User: The target is a DUF3168 domain-containing protein from Cytophagales.

Target sequence: MSVEEIIYTVLIENLELKDIFNGNILPLTSKKNILPCMLYQVYQVETNATKTSKSLKDDYILKLHIFSEDYKLMIDSVNIIKELLDFKELTDSEDNIIIDLIRFQSYTDEYEELPELYNRTLQFQFHQIRN

Starting binder: NPDHFDFDFSKPASGAEILRAYREQALEKPLEEVIAFQKRVIEEYPDDEELVAYFQIRLQMLEKKLAAQ

Computed backbone of the complex, before any changes:
Amino acid sequence: MSVEEIIYTVLIENLELKDIFNGNILPLTSKKNILPCMLYQVYQVETNATKTSKSLKDDYILKLHIFSEDYKLMIDSVNIIKELLDFKELTDSEDNIIIDLIRFQSYTDEYEELPELYNRTLQFQFHQIRN
Amino acid sequence: NPDHFDFDFSKPASGAEILRAYREQALEKPLEEVIAFQKRVIEEYPDDEELVAYFQIRLQMLEKKLAAQ
């Protein structure tokens, strides 16, 4: 399983998040614009940004973009997401640890009056274990 | 034209600059001009996936609002 598949699986298998978003947990590039939604984005940070090339781990950023017309829905989902992911190790379907040391880093909020829409983006950092 | 956004698309801009322009001006513009600005941002910055997602969702909401008028 890819890193993105593992992230998607953990998110969609959480019954609270699935209920909150009506299953609208989608890649950032999705053109399906049904609200409320959570759009996920995973990208690798350059592993050679330091002087060491001996790392057995790739560094990744996970962004979760929550869009909702309902402020409370957004706030409630944030707490669930943090409990689900922060300080966790995630496995593939064969129980191999693939994602290590996932850590919540920050969030940013956007609100627009036109249209009235709440948006919070959560950012996590994690390592992929190279096998 | 005072109905258009005061924003220069011929020069590169950060997502933060684009969002600032939107926030500062959108409420004072006709709805059709707000939609046009959103479409223009998506057209000019197709590789900025976060910015595209930000405006695509808002664009869909405003197009529905316009159609309901």
């Amino acid at each position: 399983m890819s890193v993105e598949e593992i992230i998607y699986t953990v998110l969609i298998e959480n019954l609270e998040l699935k209920d909150i978003f009506n299953g609208n947990i989608l890649p950032l590039t999705s053109k399906k614009n049904i609200l409320p939604c959570m759009l996920y984005q995973v990208y690798q940070v350059e592993t050679n940004a330091t002087k060491t090339s001996k790392s057995l781990k790739d560094d990744y950023i996970l962004k979760l973009h929550i869009f909702s017309e309902d402020y409370k829905l957004m706030i409630d989902s944030v707490n669930i997401i943090k409990e689900l992911l922060d300080f966790k190790e995630l496995t593939d379907s064969e129980d191999n640890i693939i994602i290590d040391l996932i850590r919540f880093q920050s969030y940013t909020d956007e609100y627009e009056e036109l249209p009235e829409l709440y948006n919070r983006t959560l950012q996590f950092q994690f390592h992929q274990i190279r096998n | 034209n005072p109905d258009h956004f005061d924003f220069d698309f011929s020069k590169p801009a950060s997502g933060a600059e684009i969002l600032r322009a939107y926030r500062e001006q959108a409420l004072e513009k006709p709805l059709e001009e707000v939609i046009a600005f959103q479409k223009r941002v998506i057209e000019e910055y197709p590789d900025d996936e976060e910015l595209v997602a930000y405006f695509q969702i808002r664009l869909q909401m405003l197009e529905k609002k316009l159609a309901a008028q």

Every structure and effect discussed here is predicted, and none is measured.

Do the binder changes L19R and M61A strengthen or weaken the complex?

Advisor: They are predicted to weaken it. On binder helix 3, M61 lies against target L35, E69, P115 and L117, whereas alanine reaches only P115. On helix 1, L19 has no lasting contact, and arginine only grazes target E110. Lost methionine packing is the likelier cause, though neither change is tried alone.

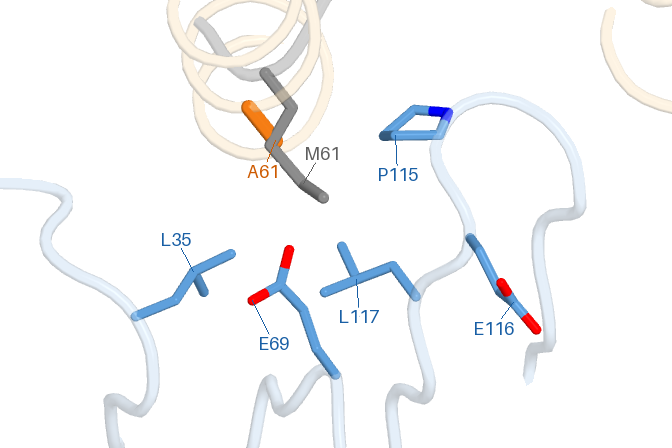
M61A beside target L35, E69, P115 and L117, with the old side chain gray, the new one orange and target residues blue. Throughout, dashed lines are the polar contacts of just the one model drawn; a bond that most other predictions lack is treated as absent in the text.

User: Does the E50S candidate hold onto the target as well as the start?

Advisor: No, its predicted hold is far weaker. E50, on helix 3, rests against target Q41 and H65 and forms a salt bridge with K63. Serine lacks both the reach and the charge, and the binder can no longer be placed reliably.

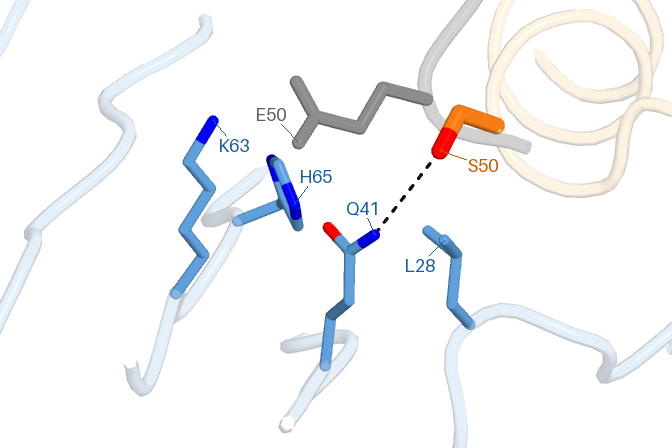
E50S near target Q41, K63 and H65.

User: Do L19H and I57M make the association less stable?

Advisor: No, modelled stability is about the same. Binder position 19 still has no steady partner. On helix 3, methionine keeps I57's contacts with target N33, L35 and F67 and adds L117, while binder Y54 trades target E112 for H65, F67 and N119. A flexible hydrophobic replacement seems tolerated, but the start remains the baseline.

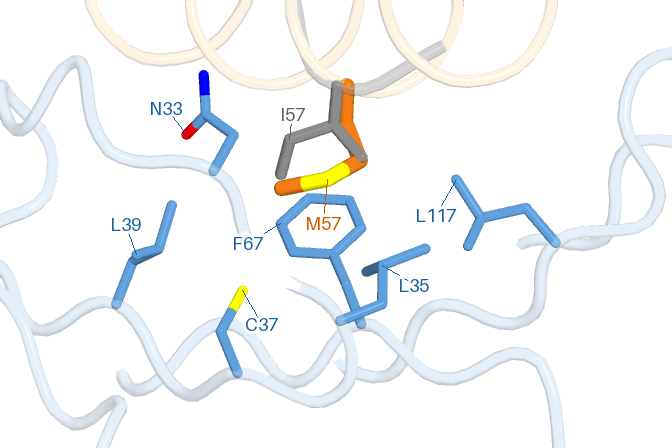
I57M among target N33, L35, F67 and L117.

User: Is the complex stronger or weaker with A53V and M61Y?

Advisor: Weaker, by prediction. On helix 3, valine meets target L28 just as A53 does. Tyrosine at 61 gains a hydrogen bond to target E69 but loses L117, and binder Y22 and V34 let go of target L114. The rigid ring may fit less well than methionine, although valine could share the blame.

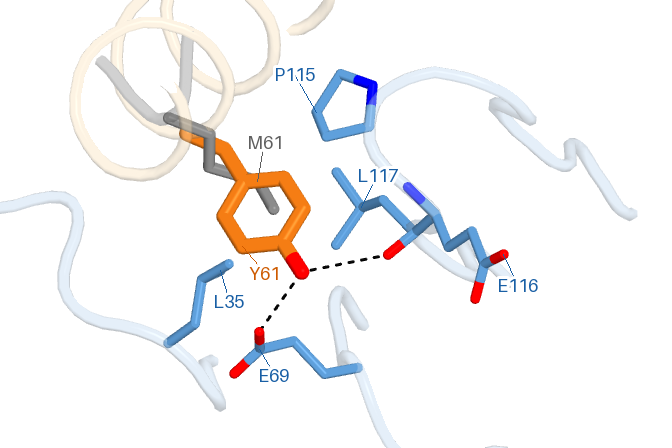
M61Y beside target L35, E69, P115 and L117.

User: Does L62A hold on as well as the baseline?

Advisor: Yes, it is expected to hold about as well. L62, on helix 3, sits against target L114 and P115, while alanine just brushes P115. New polar contacts, including binder R58 with target E112 and N119, may offset the lost packing.

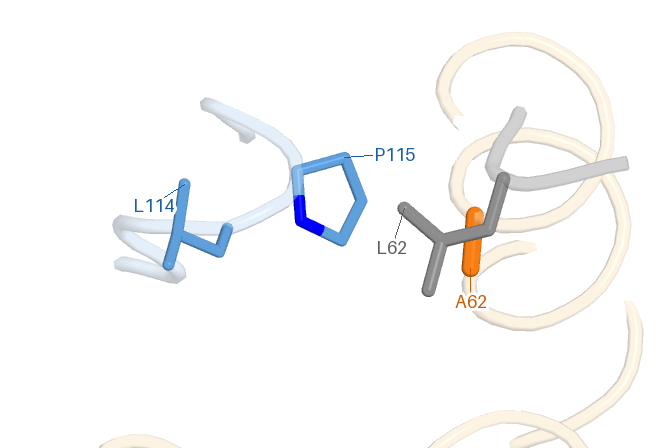
L62A next to target L114 and P115.

User: Does L27Y make the association less stable?

Advisor: Yes, computed stability falls. L27, on helix 1, leans on target loop residues E113 and L114, whereas tyrosine finds no consistent contact. The larger ring apparently cannot settle where leucine does.

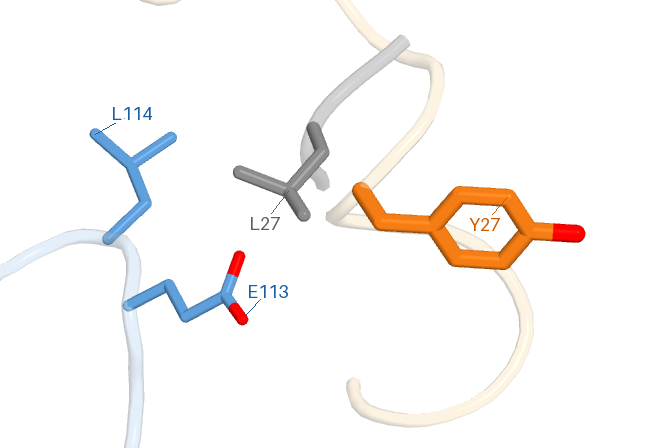
L27Y next to target E113 and L114.

User: Does E50D strengthen or weaken the complex?

Advisor: It weakens it greatly in the prediction, leaving no dependable binding arrangement. Aspartate keeps the negative charge but is one carbon shorter, which suggests that the binder needs glutamate's length to reach target K63 while lying against Q41 and H65.

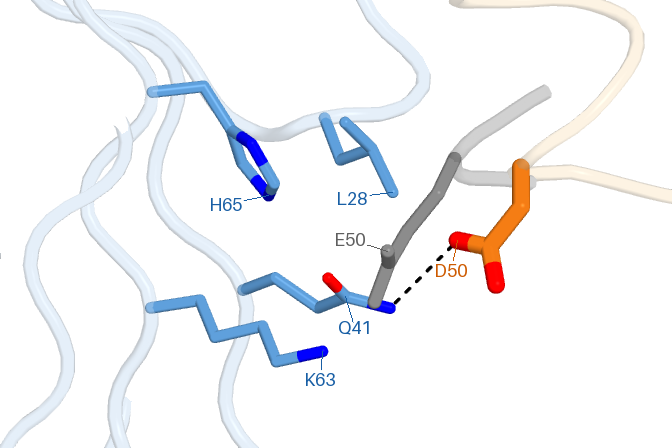
E50D near target Q41, K63 and H65.

User: With E50T, does the binder hold on as well as the baseline?

Advisor: No, it is predicted to hold less well, though the drop is smaller than with serine or aspartate. Short, neutral threonine cannot replace the salt bridge to target K63. This candidate's placement is also uncertain, so contacts cannot explain the milder penalty.

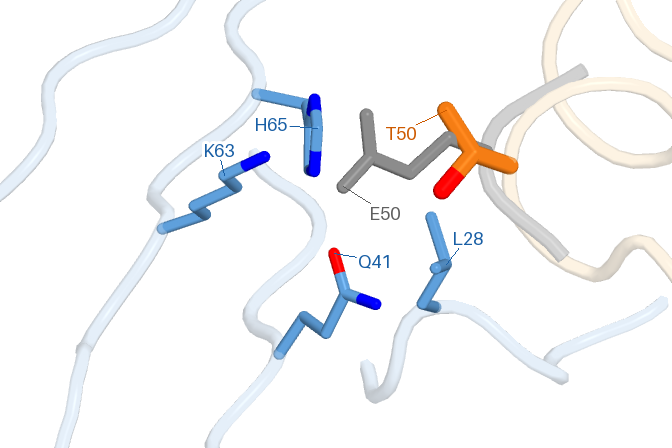
E50T near target Q41, K63 and H65.

User: Does L62F destabilize the association?

Advisor: Yes, the modelled association is less stable. Phenylalanine still touches target L114 and P115, but binder Y22 loses its hydrogen bond to the L114 backbone, and binder L27 and V34 part from target E113 and L114, respectively. The extra bulk may push this loop away from its other partners.

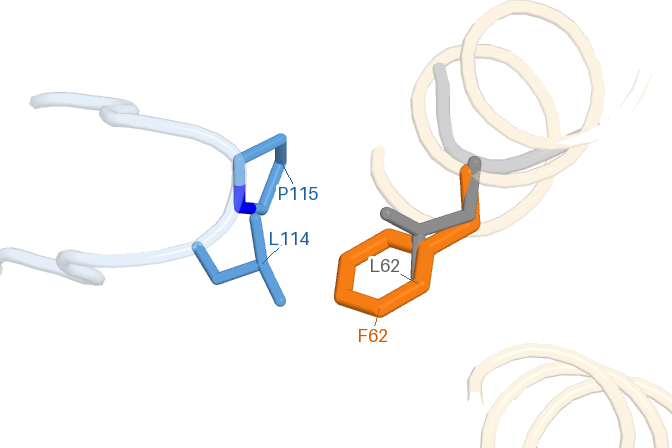
L62F next to target L114 and P115.

User: Does E49W strengthen or weaken the complex?

Advisor: Neither, according to the prediction. On helix 3, tryptophan contacts target L28 and T29, as glutamate does. That such different side chains fare alike suggests this position contributes little.

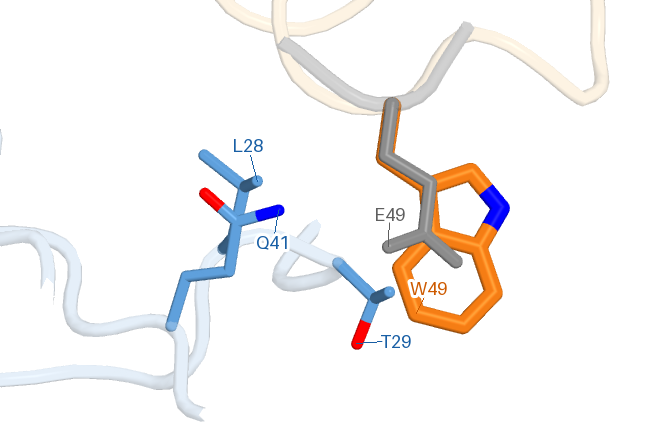
E49W beside target L28 and T29.

User: Does the L62V candidate keep its hold on the target?

Advisor: Yes, and its predicted hold is better, so it becomes the baseline. Valine preserves the packing against target L114 and P115, and binder L31 and K65 now reach L114 too. It seems large enough to keep contact, unlike alanine, yet compact enough to let its neighbors close in.

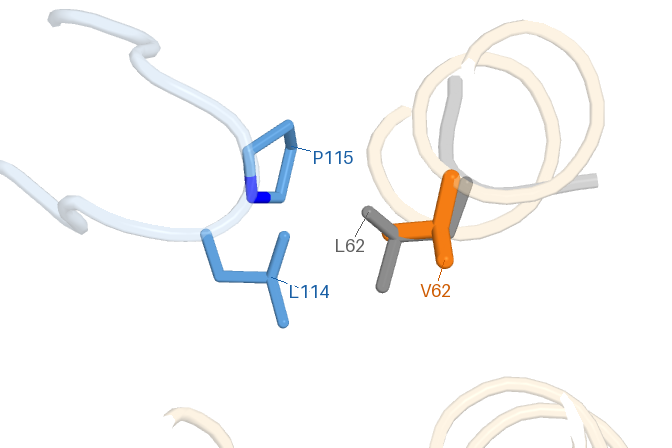
L62V next to target L114 and P115.

User: Does adding Q56N make the association less stable?

Advisor: No, expected stability hardly moves, and the baseline keeps glutamine. Q56, on helix 3, only skims target S30, K31 and N33, and the shorter asparagine skims N33 alone. There is probably little to lose here.

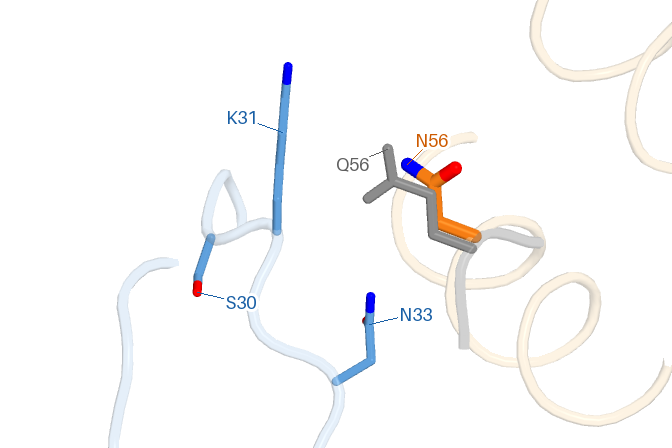
Q56N near target S30, K31 and N33.

User: Do I57F and Q60Y strengthen or weaken the complex?

Advisor: They weaken the predicted complex sharply. Phenylalanine extends I57's contacts with target L35 and F67 to N33, C37 and L39. A turn along helix 3, tyrosine still touches target N33 but loses Q60's hydrogen bond to it. Crowding, the missing bond or both could be responsible, and touching more residues need not mean fitting better.

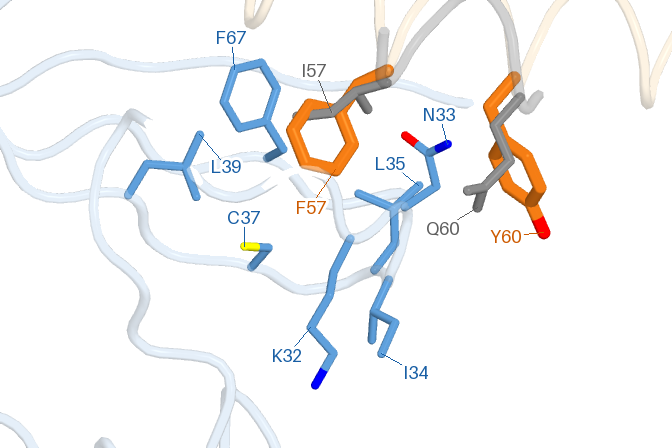
I57F and Q60Y among target N33, L35, C37, L39 and F67.

User: Does I57S hold on as well as the baseline?

Advisor: No, its computed hold is much poorer, and no convincing bound position emerges. Small, polar serine presumably cannot cover the hydrophobic surface of target L35 and F67 as isoleucine does.

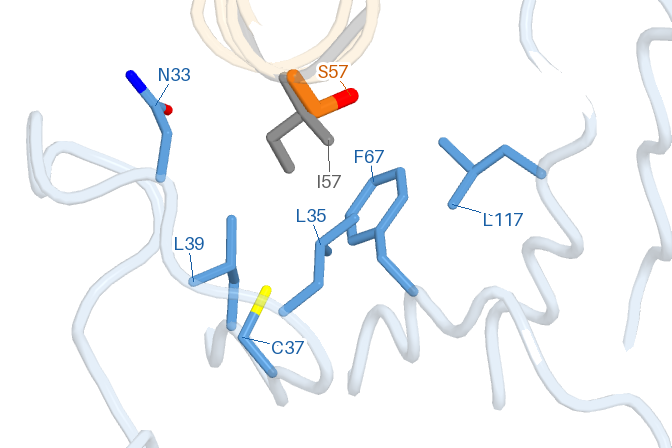
I57S laid onto the earlier design's pose, near target L35, F67 and L117.

User: Does Y54K make the association less stable?

Advisor: No, it is predicted to become more stable, and Y54K joins L62V in the baseline. On helix 3, tyrosine touches and hydrogen-bonds to target E112. Lysine instead lies against target F67 and forms a salt bridge with E110. Its hydrocarbon stem and positive tip plausibly suit an aromatic residue bordered by acids.

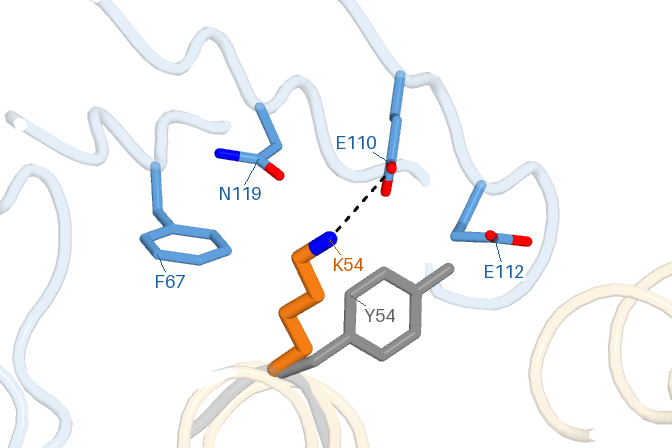
Y54K among target F67, E110, E112 and N119.

User: Does I57A strengthen or weaken that complex?

Advisor: It is expected to weaken it. In this baseline, I57 nestles against target L35, F67 and L117, and alanine retains only F67. Together with the serine result, this suggests the site needs a sizeable nonpolar side chain.

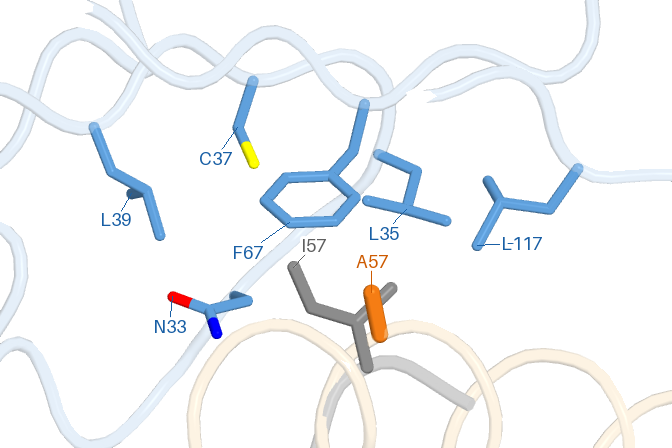
I57A among target L35, F67 and L117.

User: With E33S and R58L, does the binder still hold on as well?

Advisor: Yes, and the modelled hold is far better, so both changes enter the baseline. On helix 3, R58 forms salt bridges with target E110 and E112. Leucine gives these up, keeps the packing against E112 and P115, and adds L117. Meanwhile, binder R23 regains a bridge to target E110 that was lost with Y54K. Leucine may suit this partly hydrophobic spot while binder R23 and K54 attend to the acids. Binder position 33, on helix 2, has no lasting target contact either way, but a contribution from E33S cannot be excluded.

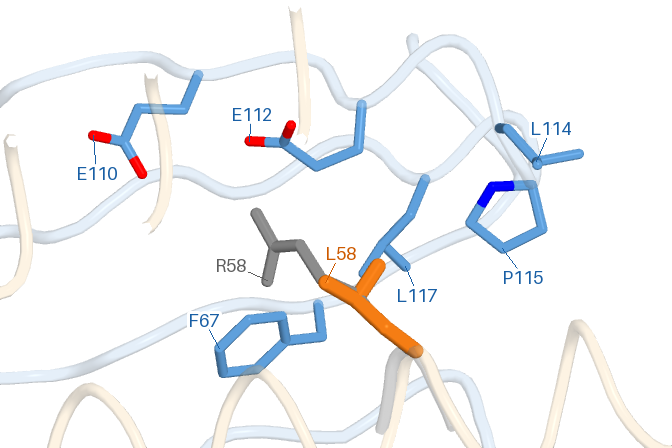
R58L among target E110, E112, P115 and L117.

User: Do R23P and L31K make the association less stable?

Advisor: Yes, predicted stability drops steeply. On helix 1, proline removes R23's salt bridges to target E110 and E112 and may distort the helix. On helix 2, lysine loses L31's packing against target L114, which binder V34 also releases. Either change could be costly, and their shares cannot be separated.

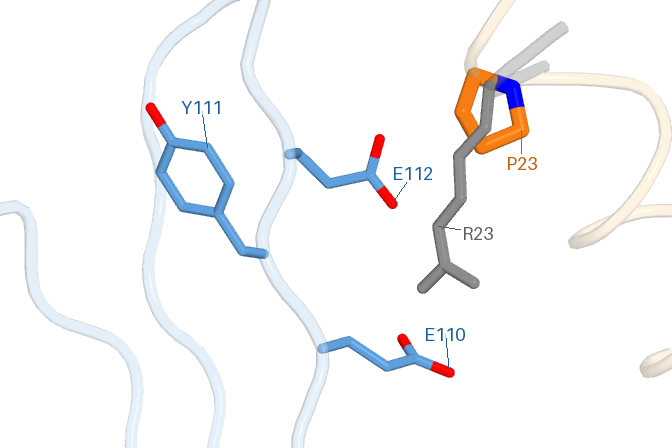
R23P near target E110, Y111 and E112.

User: Which candidate is best overall?

Advisor: The one carrying E33S, Y54K, R58L and L62V, which is predicted to bind far better than the start.

Its sequence: NPDHFDFDFSKPASGAEILRAYREQALEKPLESVIAFQKRVIEEYPDDEELVAKFQILLQMVEKKLAAQ

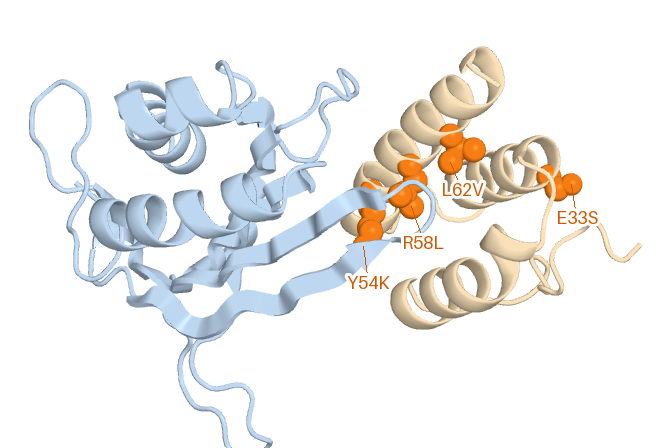
The whole final complex, with the target pale blue, the binder pale orange and side chains that differ from the start as orange spheres.

User: What does this target want from a binder?

Advisor: The predictions favor a hydrophobic face on helix 3, bordered by matched charges. Binder I57, L58 and M61 cover target L35, F67, P115 and L117, and methionine is also tolerated at 57. Glutamate at binder position 50 pairs with target K63, while binder R23 and K54 supply positive charge for target E110 and E112. Binder Q60 adds a hydrogen bond to the backbone of target N33.

Around the target loop from E113 to P115, the predictions favor compact valine at binder position 62, nonpolar packing from binder L27, L31 and V34, and binder Y22's hydrogen bond to the loop backbone. Binder positions 49 and 56 appear more forgiving.

They disfavor shortening binder E50, shrinking I57, and placing aromatic rings at 27 or 62. On the less direct evidence of paired changes, they also argue against aromatics at 57 and 60, alanine or tyrosine at 61, and proline at 23 with lysine at 31.